Researcher: The binder covers a surface of helices, strands and loops, where hydrophobic side chains lie beside charged ones. The target is a bacterial antibiotic biosynthesis monooxygenase, and the binder is a nanobody, with each chain numbered sequentially.

Target: MYAMTGKLYAKPGKRDQFIQVLLQAAEMVSELPECHMYLVTKDISNEDTISVIEIWDTKEAHDASLKIDEIREIIRGAMPLMGDPPKSVEMEVIGGYGLNL

Starting nanobody: EVQLVESGGGLVQPGGSLRLSCAASGRIDGGYLLGWFRQAPGQEREFVALIETETDITDYSDSAKGRFTISRDNAKNTVYLQMNSLKPEDTGVYFCAAFPIFFFSKTYWGQGTQVTVSS

The predicted pose of the binder on its target:
């Protein structure tokens, strides 16, 4: 399975609005059978930072979700809320606890 | 896969103009943001301008508004930053970045081009 984490940076005062957009995208992504986890989190120490944690069957499944027009349109609403470009780390799932597979 | 190469930096007097170019090698599909960021010595990298590749909608930092214009040429796979009315505080290394609107994909950075504004 494919895993990634992303740090997203909001403009000052815009983090809560940015999170709402991400939760709409997460709701749509939850309908995709190849997505196993999509968590939106607030950074406790930095009021402008959001972290997203994702687990997918494959990288190809993740990349294909980015081509879905409705998901793209929802997330495009985040453009005016963004500060710095996001940072991401791609990972392979080796094992652990909490997966429903 | 995207590789970005900036050019057009240099030394200019206050009030002058420069046009920065960022040539992309590789495919930039719709749904990417292309942008310019800058870093002065001892400072954090800061946002300057963004353009969305499907809609050409732009966003600017407060310091860039009214002075800088981001644009692109699809045929040349190139994004530009026209910088007018340059001030000493605009001095820094200017980086081009390409990243998807969706934050769970890779961000690409150029190596940067130096802009120096001094009399």
């Amino acid at each position: 399975m494919y895993a990634m984490t992303g740090k997203l940076y909001a403009k000052p005062g815009k983090r809560d609005q940015f999170i709402q957009v991400l939760l709409q995208a997460a709701e749509m992504v939850s309908e995709l059978p190849e997505c196993h986890m999509y968590l939106v989190t607030k950074d406790i120490s930095n009021e402008d930072t959001i972290s997203v944690i994702e687990i997918w069957d494959t990288k190809e499944a993740h990349d294909a979700s980015l081509k879905i027009d409705e998901i793209r349109e929802i997330i495009r609403g985040a453009m005016p809320l963004m500060g710095d470009p996001p940072k991401s780390v791609e990972m392979e799932v080796i094992g652990g606890y909490g997966l429903n597979l | 896969e995207v590789q970005l190469v900036e050019s057009g930096g240099g030394l200019v007097q206050p009030g002058g103009s420069l046009r920065l170019s960022c040539a992309a090698s590789g495919r930039i599909d719709g749904g990417y943001l292309l942008g310019w960021f800058r870093q002065a010595p001892g400072q954090e990298r800061e946002f300057v301008a963004l353009i969305e590749t499907e809609t050409d909608i732009t966003d600017y930092s407060d310091s860039a508004k009214g002075r800088f214009t981001i644009s692109r040429d699809n045929a040349k796979n190139t994004v530009y930053l026209q910088m007018n009315s340059l001030k000493p505080e605009d001095t820094g290394v200017y980086f081009c970045a390409a990243f998807p609107i969706f934050f769970f994909s890779k961000t690409y950075w150029g190596q940067g081009t130096q802009v120096t504004v001094s009399s």

Modeller: All structures and outcomes here are computed, not measured. Each mutant is built on the working design, the best so far, and compared with it.

Researcher: What happens with I57W in CDR2, plus F99G and F102Y in CDR3?

Modeller: The modelled interface deteriorates, with no reliable pose. Originally, I57 grazes target M79, F102 meets target I75, and F99 covers target M82, P85 and P86. Removing the F99 ring may cost hydrophobic contact, though its effect is not isolated.

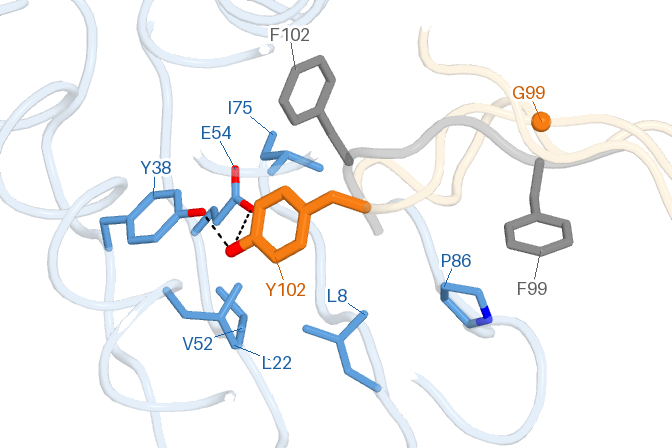
F102Y and F99G near target I75 and P86, with old side chains gray, new ones orange and target residues blue. The close-ups each come from a single predicted structure, whose polar contacts are dashed; a bond that most other predictions lack is treated as absent in the text.

Researcher: And L33G in CDR1 with F104P in CDR3?

Modeller: A predicted loss, leaving the binder's placement uncertain. L33 normally touches target M79, while F104 contacts target M4 and hydrogen-bonds through its backbone to target H62. Glycine removes a side chain and proline constrains the backbone, so either could hurt.

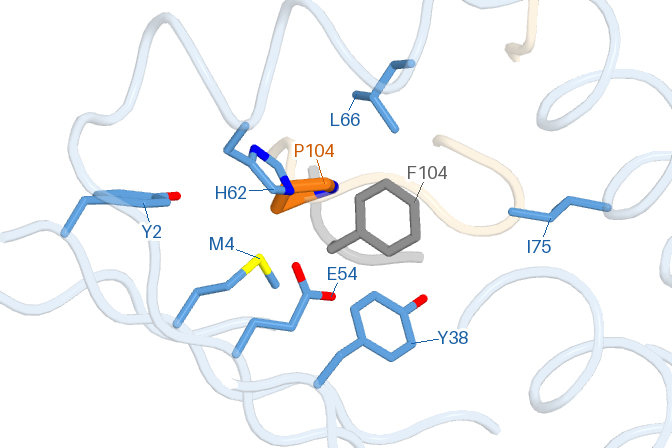
F104P overlaid on the earlier pose, near target M4 and H62.

Researcher: What about L33I and F104Y?

Modeller: Predicted affinity is essentially unchanged, so the starting design stays. I33 retains target M79. Y104 trades target H62 for packing against V52 and L66 and hydrogen bonds to Y38 and S88, apparently an even exchange.

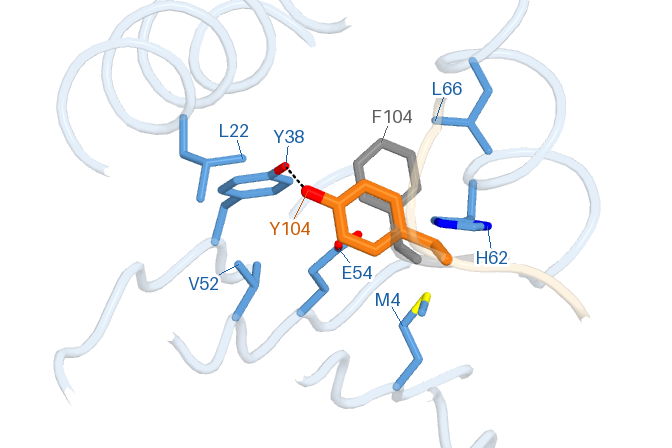
F104Y among target M4, Y38, V52 and L66.

Researcher: G31W in CDR1, together with F104R?

Modeller: The prediction holds level, and neither is kept. W31 adds packing against target R72, I75 and R76. R104 gives up target M4 and H62 for a backbone hydrogen bond to S88, so the effects may cancel.

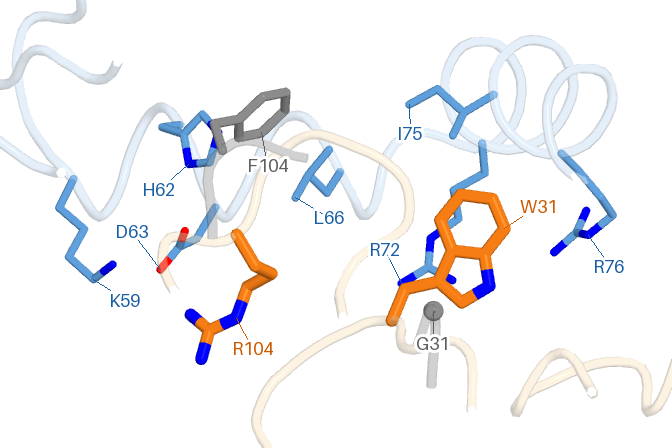
F104R and G31W near target H62, R72 and R76, with the old binder overlaid on the new pose.

Researcher: How do T55R in CDR2 and S105D in CDR3 fare?

Modeller: They are expected to reduce affinity, and no dependable pose emerges. T55 rests against target R76, where another arginine might be repelled. S105 only skims target M4, H62, L66 and S88, leaving aspartate's role unclear.

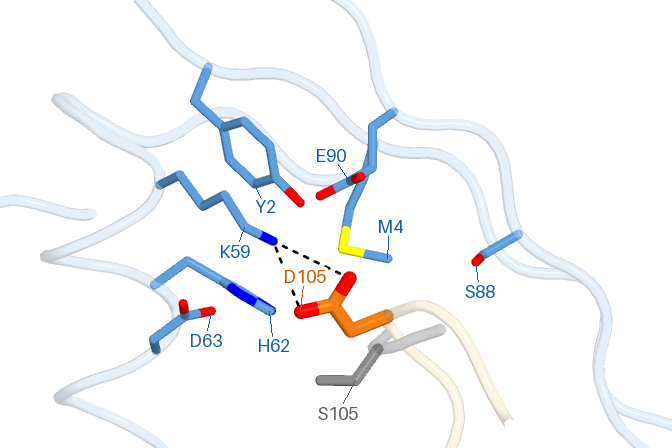
S105D near target M4, H62 and S88.

Researcher: Suppose G31D accompanies E52M in CDR2.

Modeller: The modelled interface deteriorates, and the pose is unresolved. G31 has little contact to lose, but E52 forms a salt bridge with target R76, which neutral methionine cannot replace. That is a plausible cause.

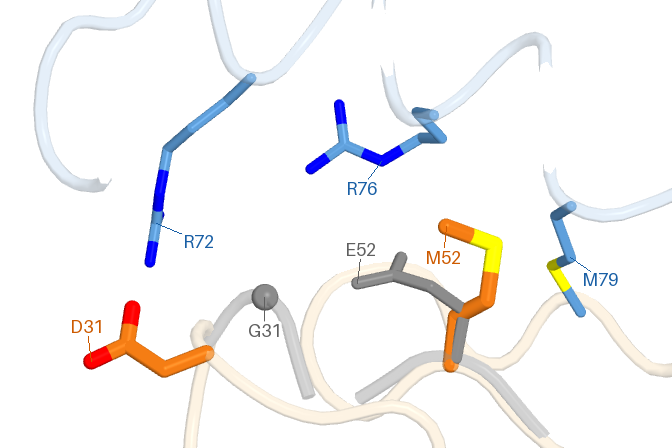
E52M and G31D overlaid on the earlier pose, near target R72, R76 and M79.

Researcher: And L33Y with L50E in CDR2?

Modeller: This pair gives a predicted loss, without a trustworthy pose. Both leucines lie by target M79, L50 only loosely. That nonpolar spot may tolerate extra bulk or charge poorly.

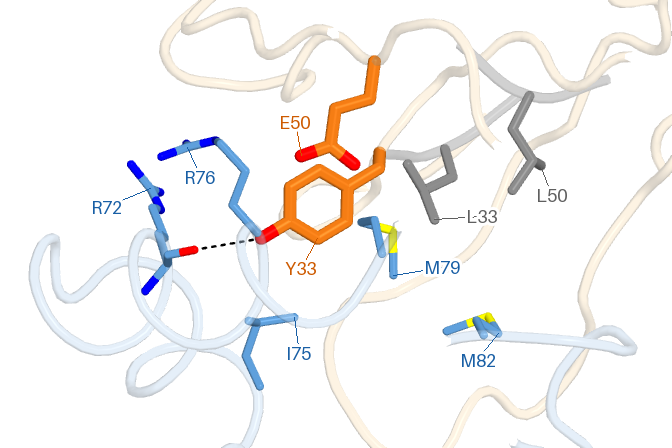
L33Y and L50E near target M79 and M82.

Researcher: What follows from E52D, with F103R and S105G in CDR3?

Modeller: The modelled interface improves, making this the working design. D52 preserves the bridge to target R76 and contact with M79. R103 loses phenylalanine's packing on target I75 and merely brushes L66, while G105 grazes target S88. These contacts do not explain the gain.

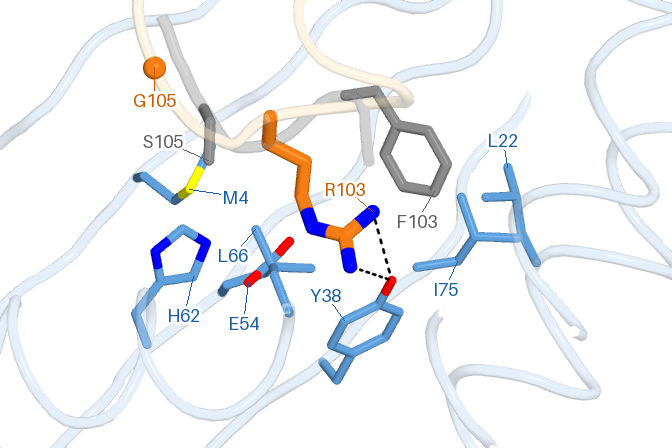
F103R and S105G near target H62, L66 and I75.

Researcher: From there, G30D in CDR1 and D59Q in CDR2?

Modeller: A large predicted loss, with no credible placement. G30 has no stable contact here, whereas D59 pairs with target K11 and touches P80. Glutamine lacks the charge for that salt bridge, and replacing glycine could also strain CDR1.

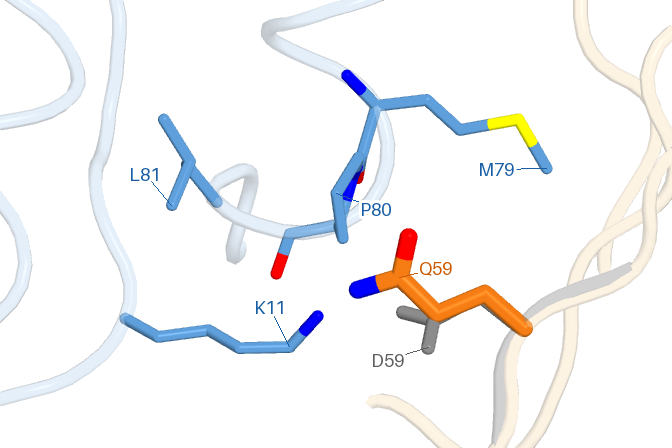
D59Q overlaid on the earlier pose, near target K11 and P80.

Researcher: How about E54D and T55D in CDR2, with P100V in CDR3?

Modeller: Expected affinity falls, and the pose shifts. Binder E54 bridges target R72 and R76, but the shorter D54 reaches only R72, and D55 largely lets go of R76. V100 gains packing on target L66, while the bridge to target K11 disappears. The lost pairings may outweigh the new contacts.

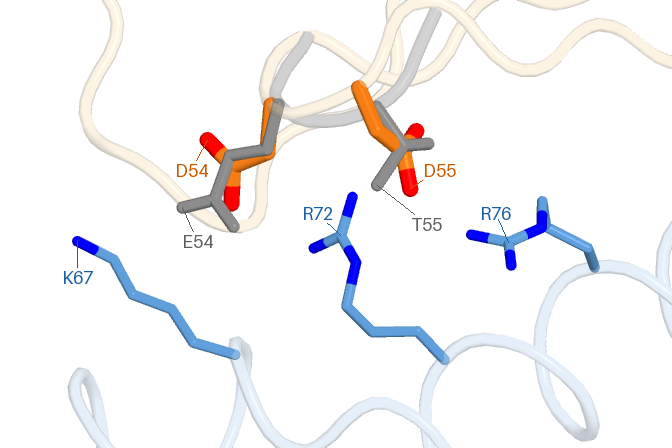
E54D and T55D near target R72 and R76, with the old binder overlaid on the new pose.

Researcher: What do E54M and F104W do?

Modeller: The modelled interface deteriorates sharply, and the binder cannot be placed reliably. Methionine cannot form the bridges to target R72 and R76. F104 now only skims target H62, D63 and L66, and whether tryptophan fits is unclear.

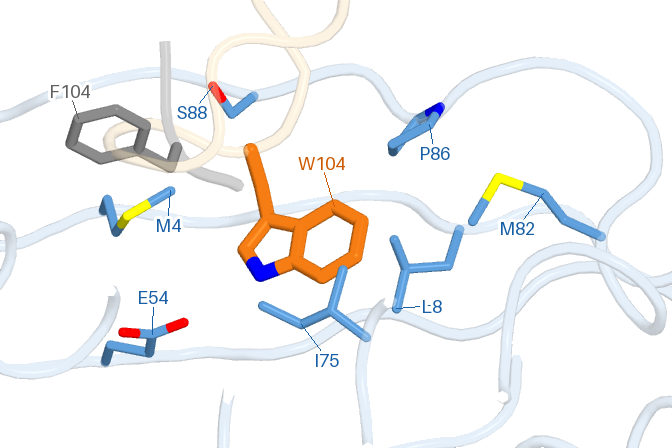
F104W near target M4, L8 and S88.

Researcher: And G31L with F102L?

Modeller: They are expected to reduce affinity. L31 adds packing against target L66 and R72, and L102 keeps target I75 while adding F18 and L22. The added contacts leave the loss unexplained.

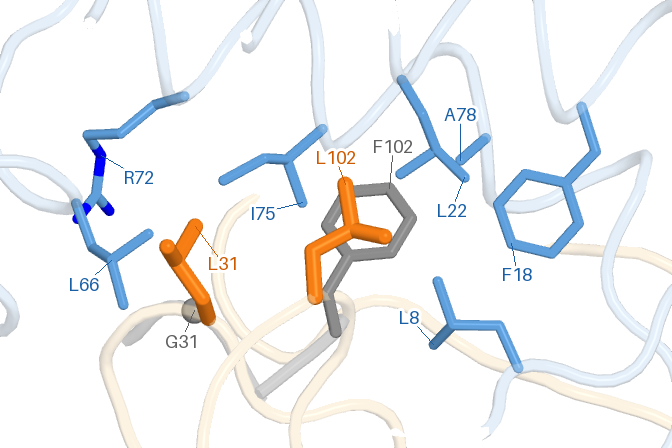
F102L and G31L near target F18, L22, L66 and R72.

Researcher: What about T53V in CDR2 with F104L?

Modeller: A predicted gain, and both carry forward. Position 53 has no lasting contact before or after. Unlike the loosely touching phenylalanine, L104 settles against target strand residues M4, T5, G6, L8 and V52, with a backbone hydrogen bond to H62. Binder R103 also gains hydrogen bonds to target S65. Leucine's shape may suit these strands, though V53 could help indirectly.

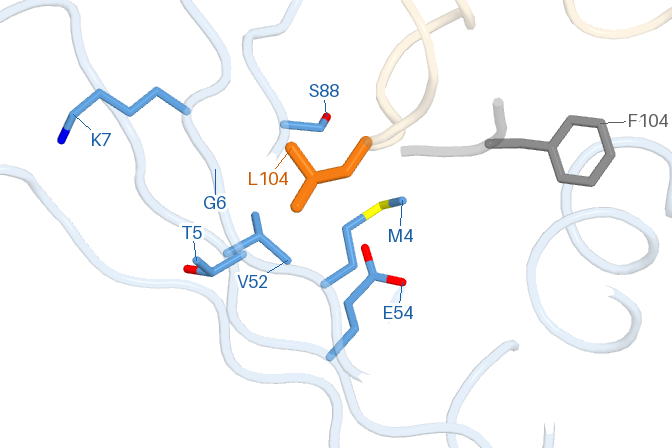
F104L near target M4, G6 and V52, with the old binder overlaid on the new pose.

Researcher: Y32N in CDR1 and I101M in CDR3?

Modeller: These are expected to enhance affinity and join the working design. Position 32 swaps a glancing contact with target L66 for one with R72. M101 keeps target I75 and R76 but loses M79. Binder D52 regains target M79 and framework F47 picks up target M82, so the benefit may be indirect.

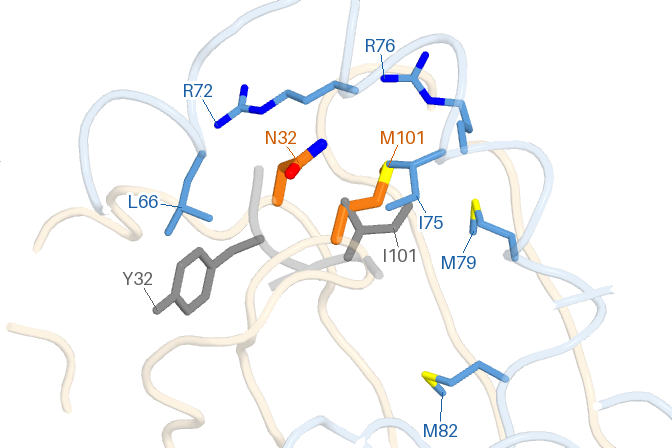
I101M and Y32N near target R72, I75 and R76.

Researcher: How does N32S with F99R compare?

Modeller: The predicted loss is large, and no convincing pose remains. N32 hardly touches the target, but F99 covers target M82, P85 and P86. Both glycine and arginine at 99 accompany losses, suggesting this patch prefers a hydrophobic partner.

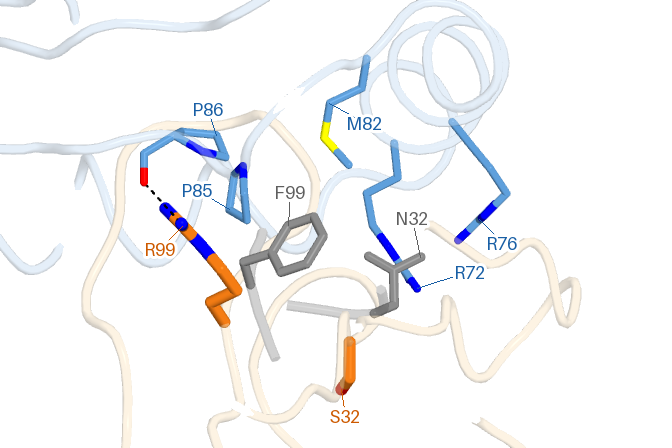
F99R and N32S near target R72, M82, P85 and P86.

Researcher: And D52Q with I57N?

Modeller: The modelled interface deteriorates. Q52 loses the bridge to target R76, both positions loosen from target M79, and binder F37, F47 and L50 leave target M82. Lost charge and lost hydrophobic packing may each contribute.

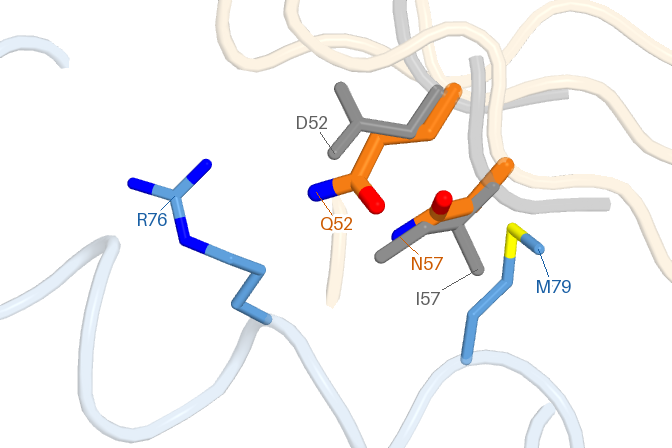
D52Q and I57N beside target R76 and M79.

Researcher: What of I51W in CDR2, with F102T and R103S?

Modeller: Predicted affinity drops steeply, and the binder shifts. In the working design, F102 nestles among target F18, I75, A78, M79 and M82, while R103 hydrogen-bonds to target Y38 and S65 and pairs with the target's E54. T102 meets target D63 instead, S103 makes only faint contacts, and W51 has no stable partner. The smaller CDR3 side chains probably cannot anchor the loop.

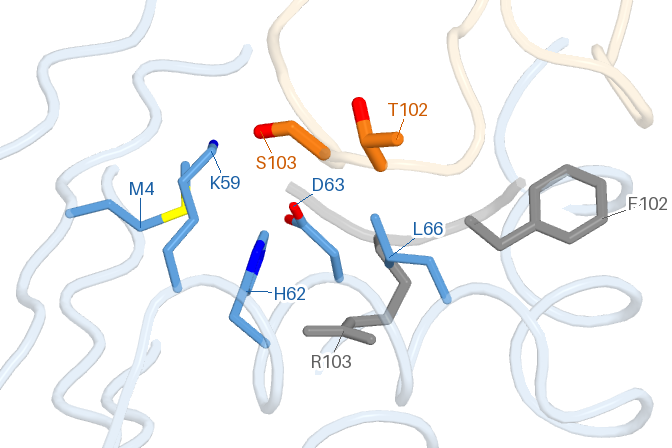
R103S and F102T near target H62, D63 and L66, with the old binder overlaid on the new pose.

Researcher: And D29E with L34M, both in CDR1?

Modeller: The modelled interface improves, and both are kept. D29 only brushes target K67, whereas E29 forms a salt bridge with it, plausibly through its longer reach. Position 34 has no steady contact either way, but an indirect contribution remains possible.

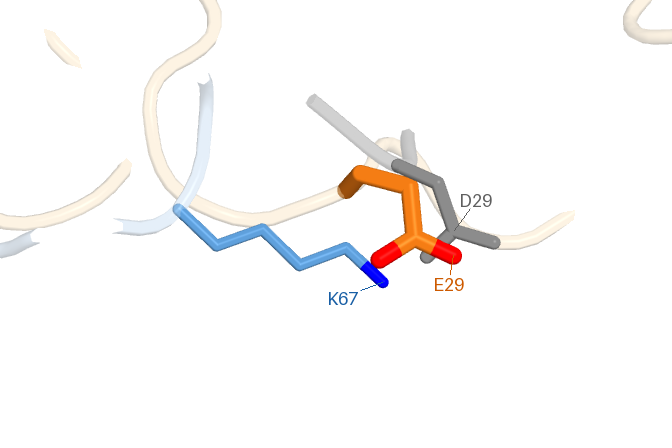
D29E beside target K67.

Researcher: Which design is best overall?

Modeller: That last mutant, a large predicted gain over the start, with a confidently modelled interface. It carries D29E, Y32N, L34M, E52D, T53V, I101M, F103R, F104L and S105G.

Its sequence is: EVQLVESGGGLVQPGGSLRLSCAASGRIEGGNLMGWFRQAPGQEREFVALIDVETDITDYSDSAKGRFTISRDNAKNTVYLQMNSLKPEDTGVYFCAAFPMFRLGKTYWGQGTQVTVSS

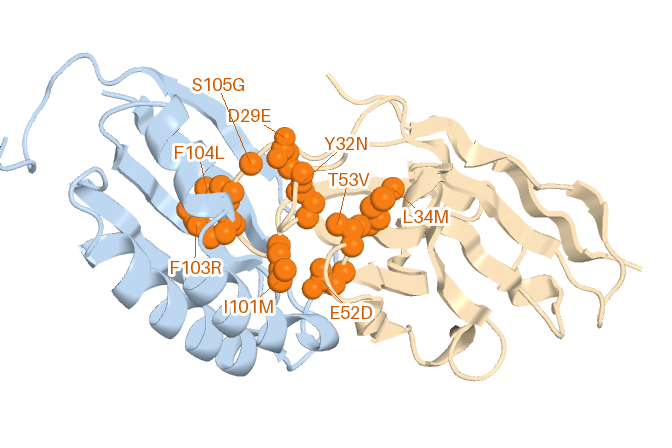
The final complex, with the target pale blue, the binder pale orange and side chains that differ from the start as orange spheres.

Researcher: So what does this target want from a binder?

Modeller: The predictions favor a largely hydrophobic CDR3: F99 over target M82, P85 and P86, M101 and F102 around target I75, and L104 against the strands at target M4 and V52. Within that loop, R103 supplies a positive, hydrogen-bonding partner for target Y38, E54 and S65. Nonpolar L33, L50 and I57 cover target M79, and framework aromatics F37, F47 and W109 cover target M82 and P85.

Around this core, they favor acids: E29 for target K67, D52 for target R76, binder E54 for target R72 and R76, and D59 for target K11. They disfavor neutralizing binder positions 52, 54 or 59, replacing F99 or F102, and assuming that extra contact always helps. Because the mutations come in groups, each single-position preference remains an inference.